Side-chain changes in a minibinder designed against a Pseudoalteromonas protein

The target was a putative Ig domain-containing protein from Pseudoalteromonas sp. P1-9, or possibly a single domain of it.

Target sequence: TTAVDVNSSYEYLPEIMLGLNAGSELVFSIENKPDWANFDTTTGKLSGTPTTAGTHSNIVITVSDEFVSSSLNAFEIKVNSAT

Starting minibinder sequence: SIREKEYYVKVKDVPAIILISEQEVNGSGLALASVKMKDKKLKKKYKKELKKTANELLEEFKKEN

Backbone model:
Amino acid sequence: TTAVDVNSSYEYLPEIMLGLNAGSELVFSIENKPDWANFDTTTGKLSGTPTTAGTHSNIVITVSDEFVSSSLNAFEIKVNSAT
Amino acid sequence: SIREKEYYVKVKDVPAIILISEQEVNGSGLALASVKMKDKKLKKKYKKELKKTANELLEEFKKEN
């Protein structure tokens, strides 16, 4: 579970080191992406600046190579109001 | 940290090496597969079978936890 305040920058980058040995090209995907966020399919980076407080649940990032896919555990982003 | 295991298998009677590597990221065990086969044409020809075998080995690898 992660958190960010409204009007504050949020960034999450999974630190994936797999595939370096094989030269594999990795593709990232996401389920339940918050509307305020951008997702980079080449790095798995999730970023943005939320303006509405609330909770974004069941966010799942999946990494795939030529043969298999593997998913991170679901997580959430809690967007806290400034007060 | 990364865990790795090499599997020496035959796919359609063709020898192959499948290397499974796993990394823990935020409590998740993420795993990927690397496939080595002597003949690149056979590797392409049997891609679906190699994918199936790699996924089966991935499940076996996870049971060793």

Every structure and outcome described here was predicted by computation, and none was measured in a laboratory.

The first step, L58M in the binder's helix, appeared to leave predicted affinity about where it was. Methionine rested against target V68 as leucine had, and binder K43 gained a contact with target F67. Exchanging one hydrophobic side chain for another of similar size seemed to matter little here, and the starting design remained the baseline.

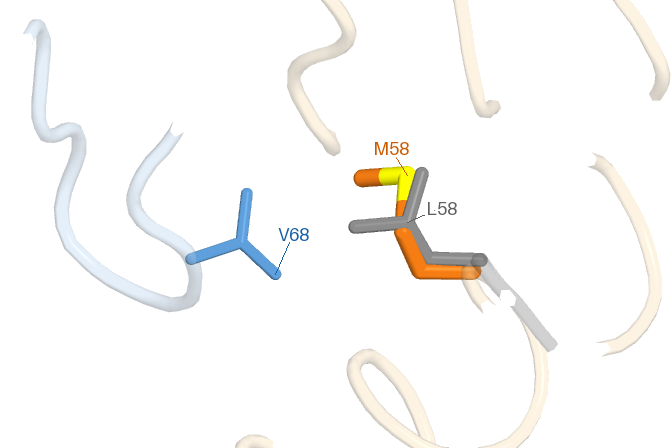
L58M beside target V68, with the old side chain in gray, the new one in orange and target residues in blue. These views use one predicted model apiece and draw its polar contacts as dashes; the discussion ignores those that don't recur across predictions.

In the A31I variant, the modelled interaction with the target was roughly preserved. This position, in the binder's third strand, hydrogen-bonded to target S70 through its backbone, which isoleucine could do as well as alanine. Binder L30 lost its contact with target S70 and binder L32 its contact with target D65, while the salt bridge to target E66 passed from binder K47 to K43. The change was not kept.

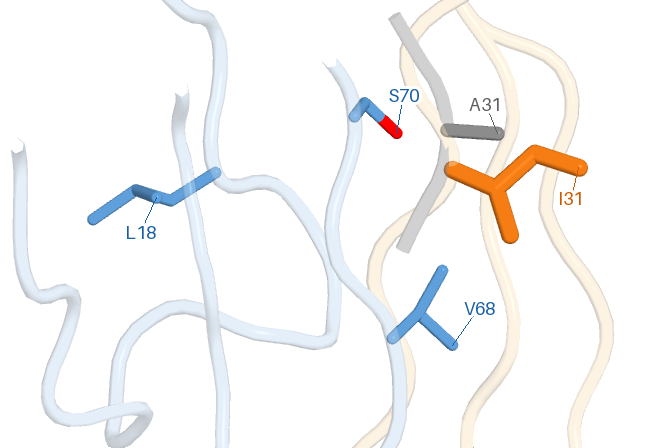
A31I with target L18, V68 and S70.

L58A was evaluated next, and its predicted effect on binding was favorable. Where leucine had leaned on target V68, alanine only grazed it, and binder N55, a turn away along the helix, now lay against that valine. Removing bulk may have let the helix settle more comfortably over the target. The L58A design became the baseline.

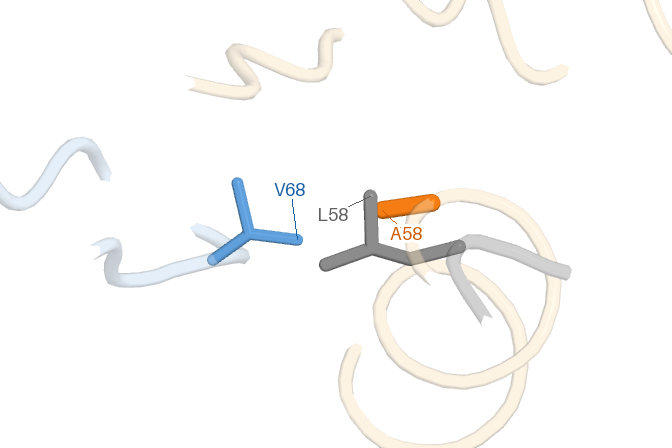
L58A next to target V68.

Given A33E and K47M together, the variant was expected to bind far less well than the baseline. Binder A33, in the third strand, had made a backbone hydrogen bond to target D65 and touched V68, while helix residue K47 had formed a salt bridge with target E66. The variant could not be placed reliably on the target. Putting a carboxylate near D65 and removing the charge partner of E66 were both plausible costs, but this step could not separate them.

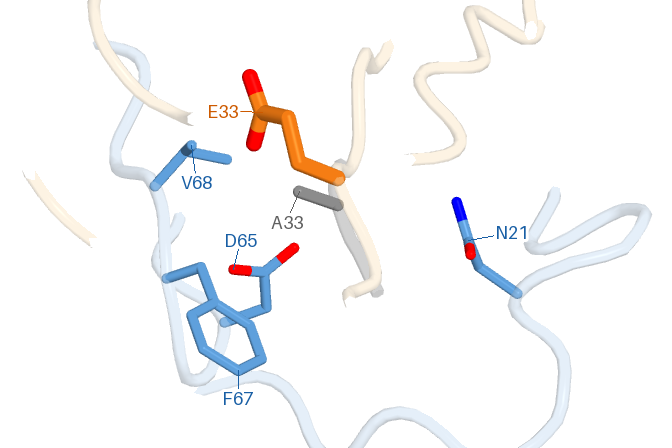
A33E, laid onto the earlier design's pose, with target N21, D65, F67 and V68.

For A33R alone, predicted affinity was far lower than that of the baseline, and no dependable binding mode emerged. A positive charge might have seemed a good match for target D65, yet alanine had bonded to that residue through its backbone, with only a methyl group against V68. The likelier inference was that this close approach left no room for a long side chain.

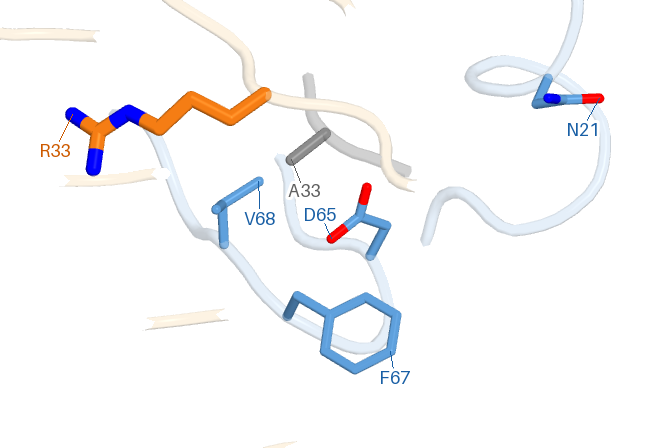
A33R among target N21, D65, F67 and V68.

The pair L30K and K62E appeared to lower predicted affinity sharply. Binder L30, in the third strand, had sat against target I16, V63 and S70, a largely hydrophobic patch, whereas K62 in the helix had only brushed S70. The position of the variant on the target was uncertain. The more extensive contacts of L30 made it the stronger suspect, although both changes had been made at once.

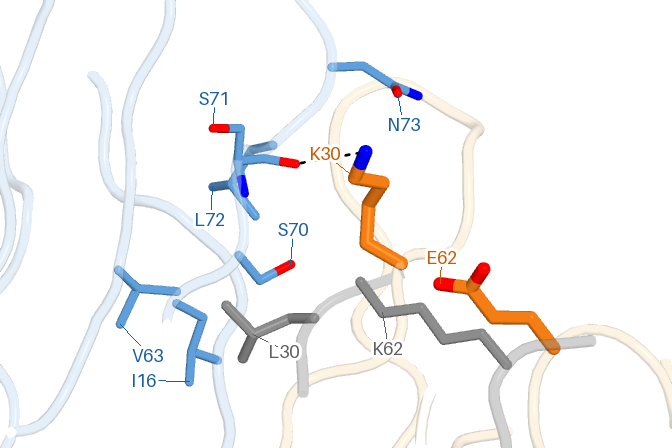
L30K and K62E with target I16, V63, S70, S71, L72 and N73.

In the A54K variant, the computed interaction was greatly weakened, and no convincing complex formed. Binder A54 lay on the helix, just within reach of target F67 and V68. Slight contact evidently did not imply spare room: a long, charged lysine may have crowded these hydrophobic residues where the helix passed over them.

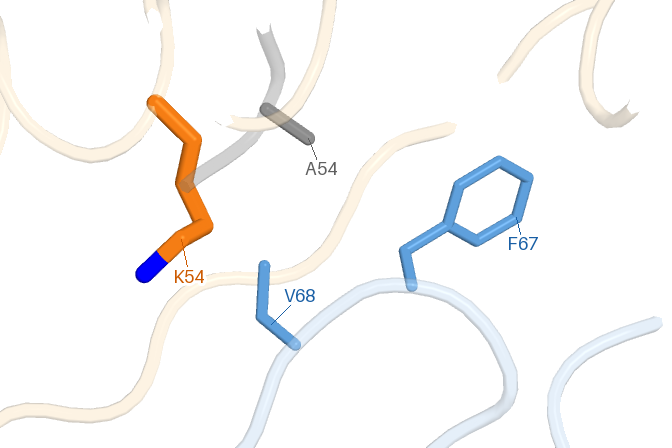
A54K facing target F67 and V68.

S21T and L30E were evaluated together, and the prediction for binding was strongly unfavorable. In the baseline, binder S21 in the second strand hydrogen-bonded to target N21, and binder L30 covered target I16 and V63. The variant had no trustworthy placement. Threonine retained a hydroxyl, while glutamate brought charge to a hydrophobic patch, so L30E seemed the more damaging change, though neither was isolated.

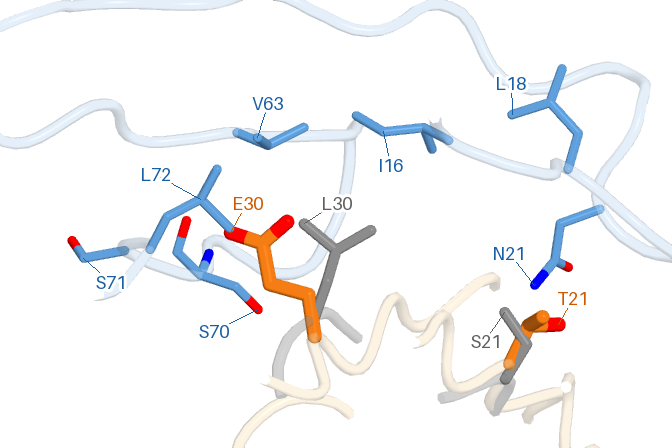
L30E and S21T, laid onto the earlier design's pose, with target residues including I16, N21, V63 and S70.

Given L30K on its own, the variant was expected to fall far short of the baseline in binding. No well-defined complex replaced the one in which leucine met target I16, V63 and S70. This change was therefore enough to account for the earlier result with K62E. Together with the glutamate variant, it suggested that the patch disfavored charge of either sign, probably because burying a charge costs it its contact with water.

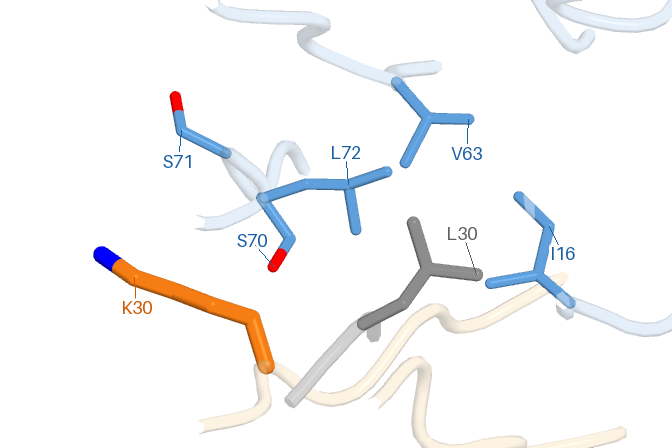
L30K against target I16, V63, S70, S71 and L72.

With Q23R, predicted affinity was far below the baseline, and the binder's placement became doubtful. Binder Q23, in the second strand, had lain along target I16 and M17 and hydrogen-bonded to the backbone of M17. Arginine is longer, is charged and cannot accept a hydrogen bond with its side chain, so it may have been unable to reproduce the fit of the neutral amide.

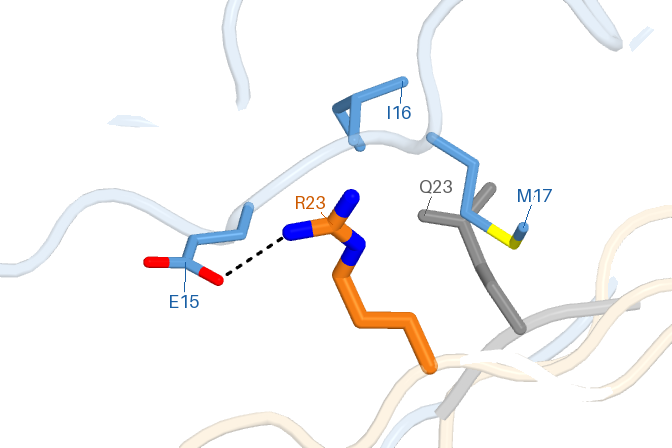
Q23R near target E15, I16 and M17.

E4D, in the binder's first strand, also appeared to leave predicted affinity much lower. In the baseline, E4 touched target L20 and hydrogen-bonded to its backbone, whereas the variant gave no reliable arrangement. Aspartate keeps the charge but is a methylene shorter and may not have reached as far. These contacts, however, did not readily explain so large a loss.

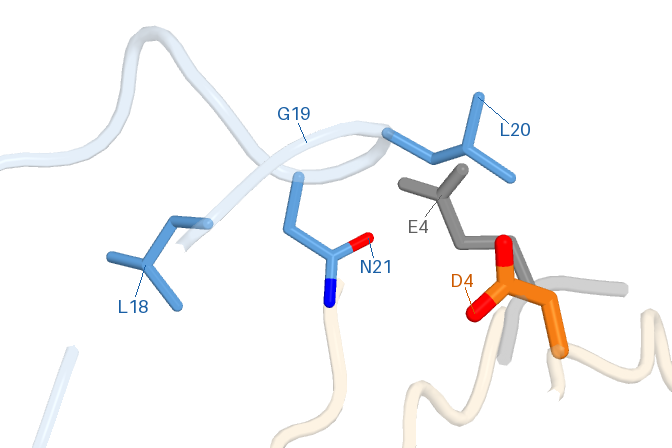
E4D with target L18, G19, L20 and N21.

In the A33I variant, the modelled interaction was severely weakened, again without a credible docked structure. Isoleucine is uncharged and might have been expected to suit target V68. Its result pointed instead to size, since a branched side chain could have held the binder's strand too far from target D65 for the backbone hydrogen bond that alanine had made.

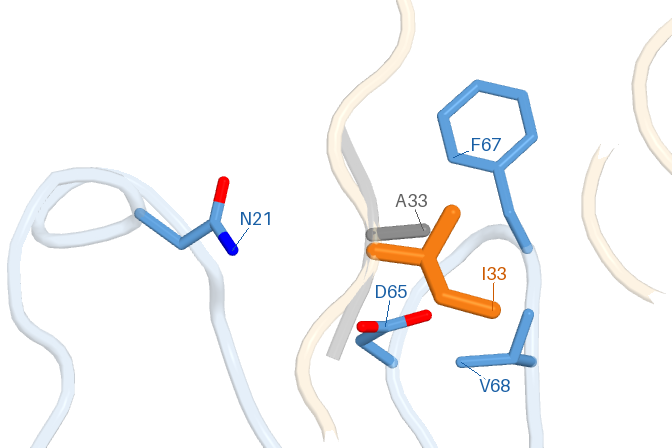
A33I, laid onto the earlier design's pose, beside target N21, D65, F67 and V68.

A33F was then evaluated, and the predicted effect on binding was markedly unfavorable. Phenylalanine still touched target V68, but the backbone hydrogen bond to D65 was gone. Binder S28 also lost a hydrogen bond to target N73, K47 its salt bridge with target E66, and N55 its bond to the backbone of target F67. New hydrophobic contacts from binder V25, L30 and L32 to target P14, L72 and V63, respectively, did not compensate. Every larger residue tried at position 33 had thus fared badly, consistent with a tight space.

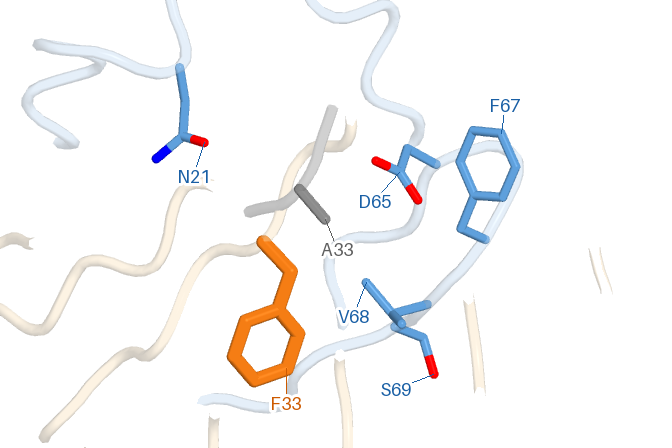
A33F with target N21, D65, F67, V68 and S69.

Given L32M, in the third strand, the variant was expected to fall short of the baseline in binding. Leucine had contacted target L26 and D65; methionine kept D65 but exchanged L26 for L18 and S24. Binder I2 also reached target L18, and Q23 gained hydrogen bonds to the backbone of target E15 and L18, while binder E4 left target L20 and A33 left target V68. The flexible methionine may have filled the hydrophobic space beside target L26 less well, and the baseline stood.

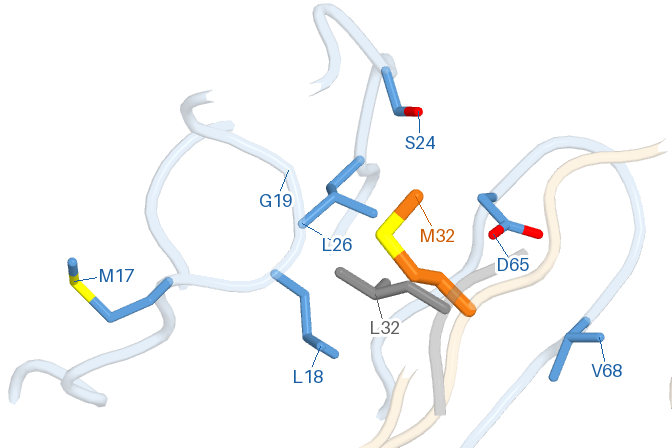
L32M among target residues including L18, S24, L26 and D65.

For S34L combined with K47E, predicted affinity was far lower, and the complex could not be modelled with confidence. Binder S34, in the third strand, had hydrogen-bonded to target N21, which a leucine side chain cannot do. K47E turned the salt-bridge partner of target E66 into a like charge. Either change could have been responsible.

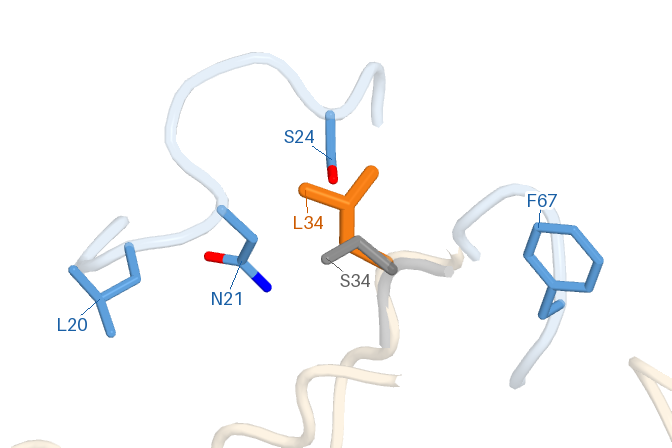
S34L with target L20, N21, S24 and F67.

A31Y and L32F together appeared to raise predicted affinity. Tyrosine kept the backbone hydrogen bond to target S70 and added side-chain contact with it. Phenylalanine retained target L26, gave up D65 and reached I16 and V63, a hydrophobic setting well suited to an aromatic ring. Binder V25 gained target P14, and L30 extended to target S71 and L72. Binder E4 lost its hold on target L20, which suggested that this contact was dispensable. Fuller hydrophobic coverage probably helped, though neither change could be credited alone. Both joined L58A in the new baseline.

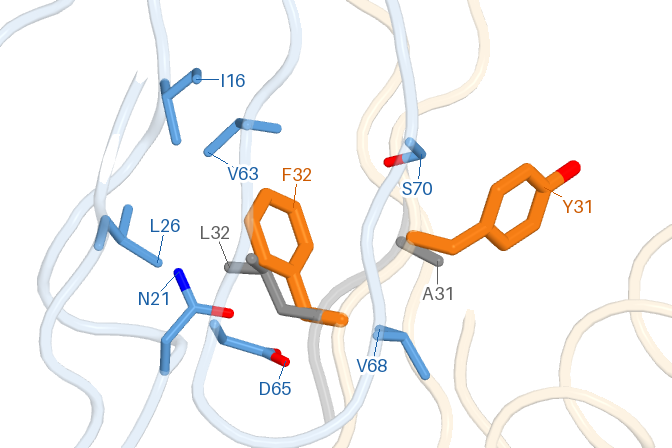
L32F and A31Y with target residues including I16, L26, V63, D65 and S70.

In the N26D variant, the computed interaction with the target was strengthened. This binder residue, in the loop between the second and third strands, had hydrogen-bonded to target Y12. Aspartate kept that bond and also lay against the tyrosine. A carboxylate is a strong acceptor for a tyrosine hydroxyl, which may explain the gain, and the change was carried forward.

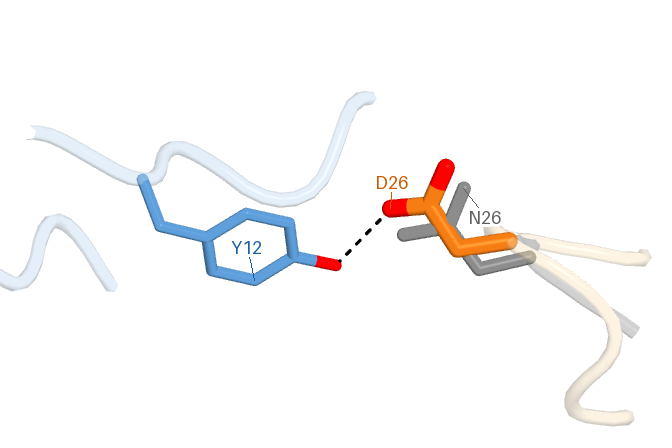
N26D beside target Y12.

The best design overall therefore carried N26D, A31Y, L32F and L58A. It was predicted to bind far better than the starting design, and its interface was modelled with confidence.

Final minibinder sequence: SIREKEYYVKVKDVPAIILISEQEVDGSGLYFASVKMKDKKLKKKYKKELKKTANELAEEFKKEN

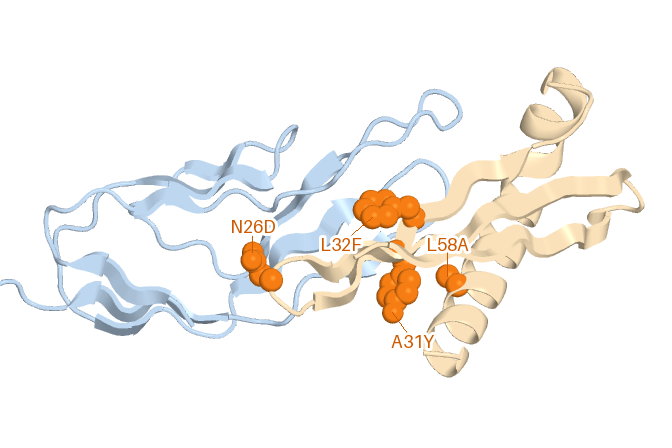
The whole final complex, with the target in pale blue, the binder in pale orange and the side chains that differ from the start as orange spheres.

Taken together, the predictions favored a binder whose third strand lay close against the target, with backbone hydrogen bonds from positions 31 and 33 to target S70 and D65. Hydrophobic side chains were preferred over target I16, L26, V63 and L72, supplied by leucine at binder position 30 and phenylalanine at 32, the latter tested only with tyrosine at 31. Position 31 tolerated bulk, whereas position 33 favored alanine over every replacement. Toward the edge of this patch, the preferred residues were glutamine at binder position 23, against target M17, and aspartate at 26, against target Y12. Binder G27 and S28 bonded to target N73 but were never varied.

On the helix, the predictions favored alanine at positions 54 and 58, near target F67 and V68. Binder V35, K43, L50 and K51 gathered around F67, and K47 paired with target E66, although the need for that salt bridge was never tested alone. The changes to avoid, on this computed evidence, were charge at binder position 30, bulk at 33, lysine at 54, arginine at 23, methionine at 32 and, for less clear reasons, aspartate at 4.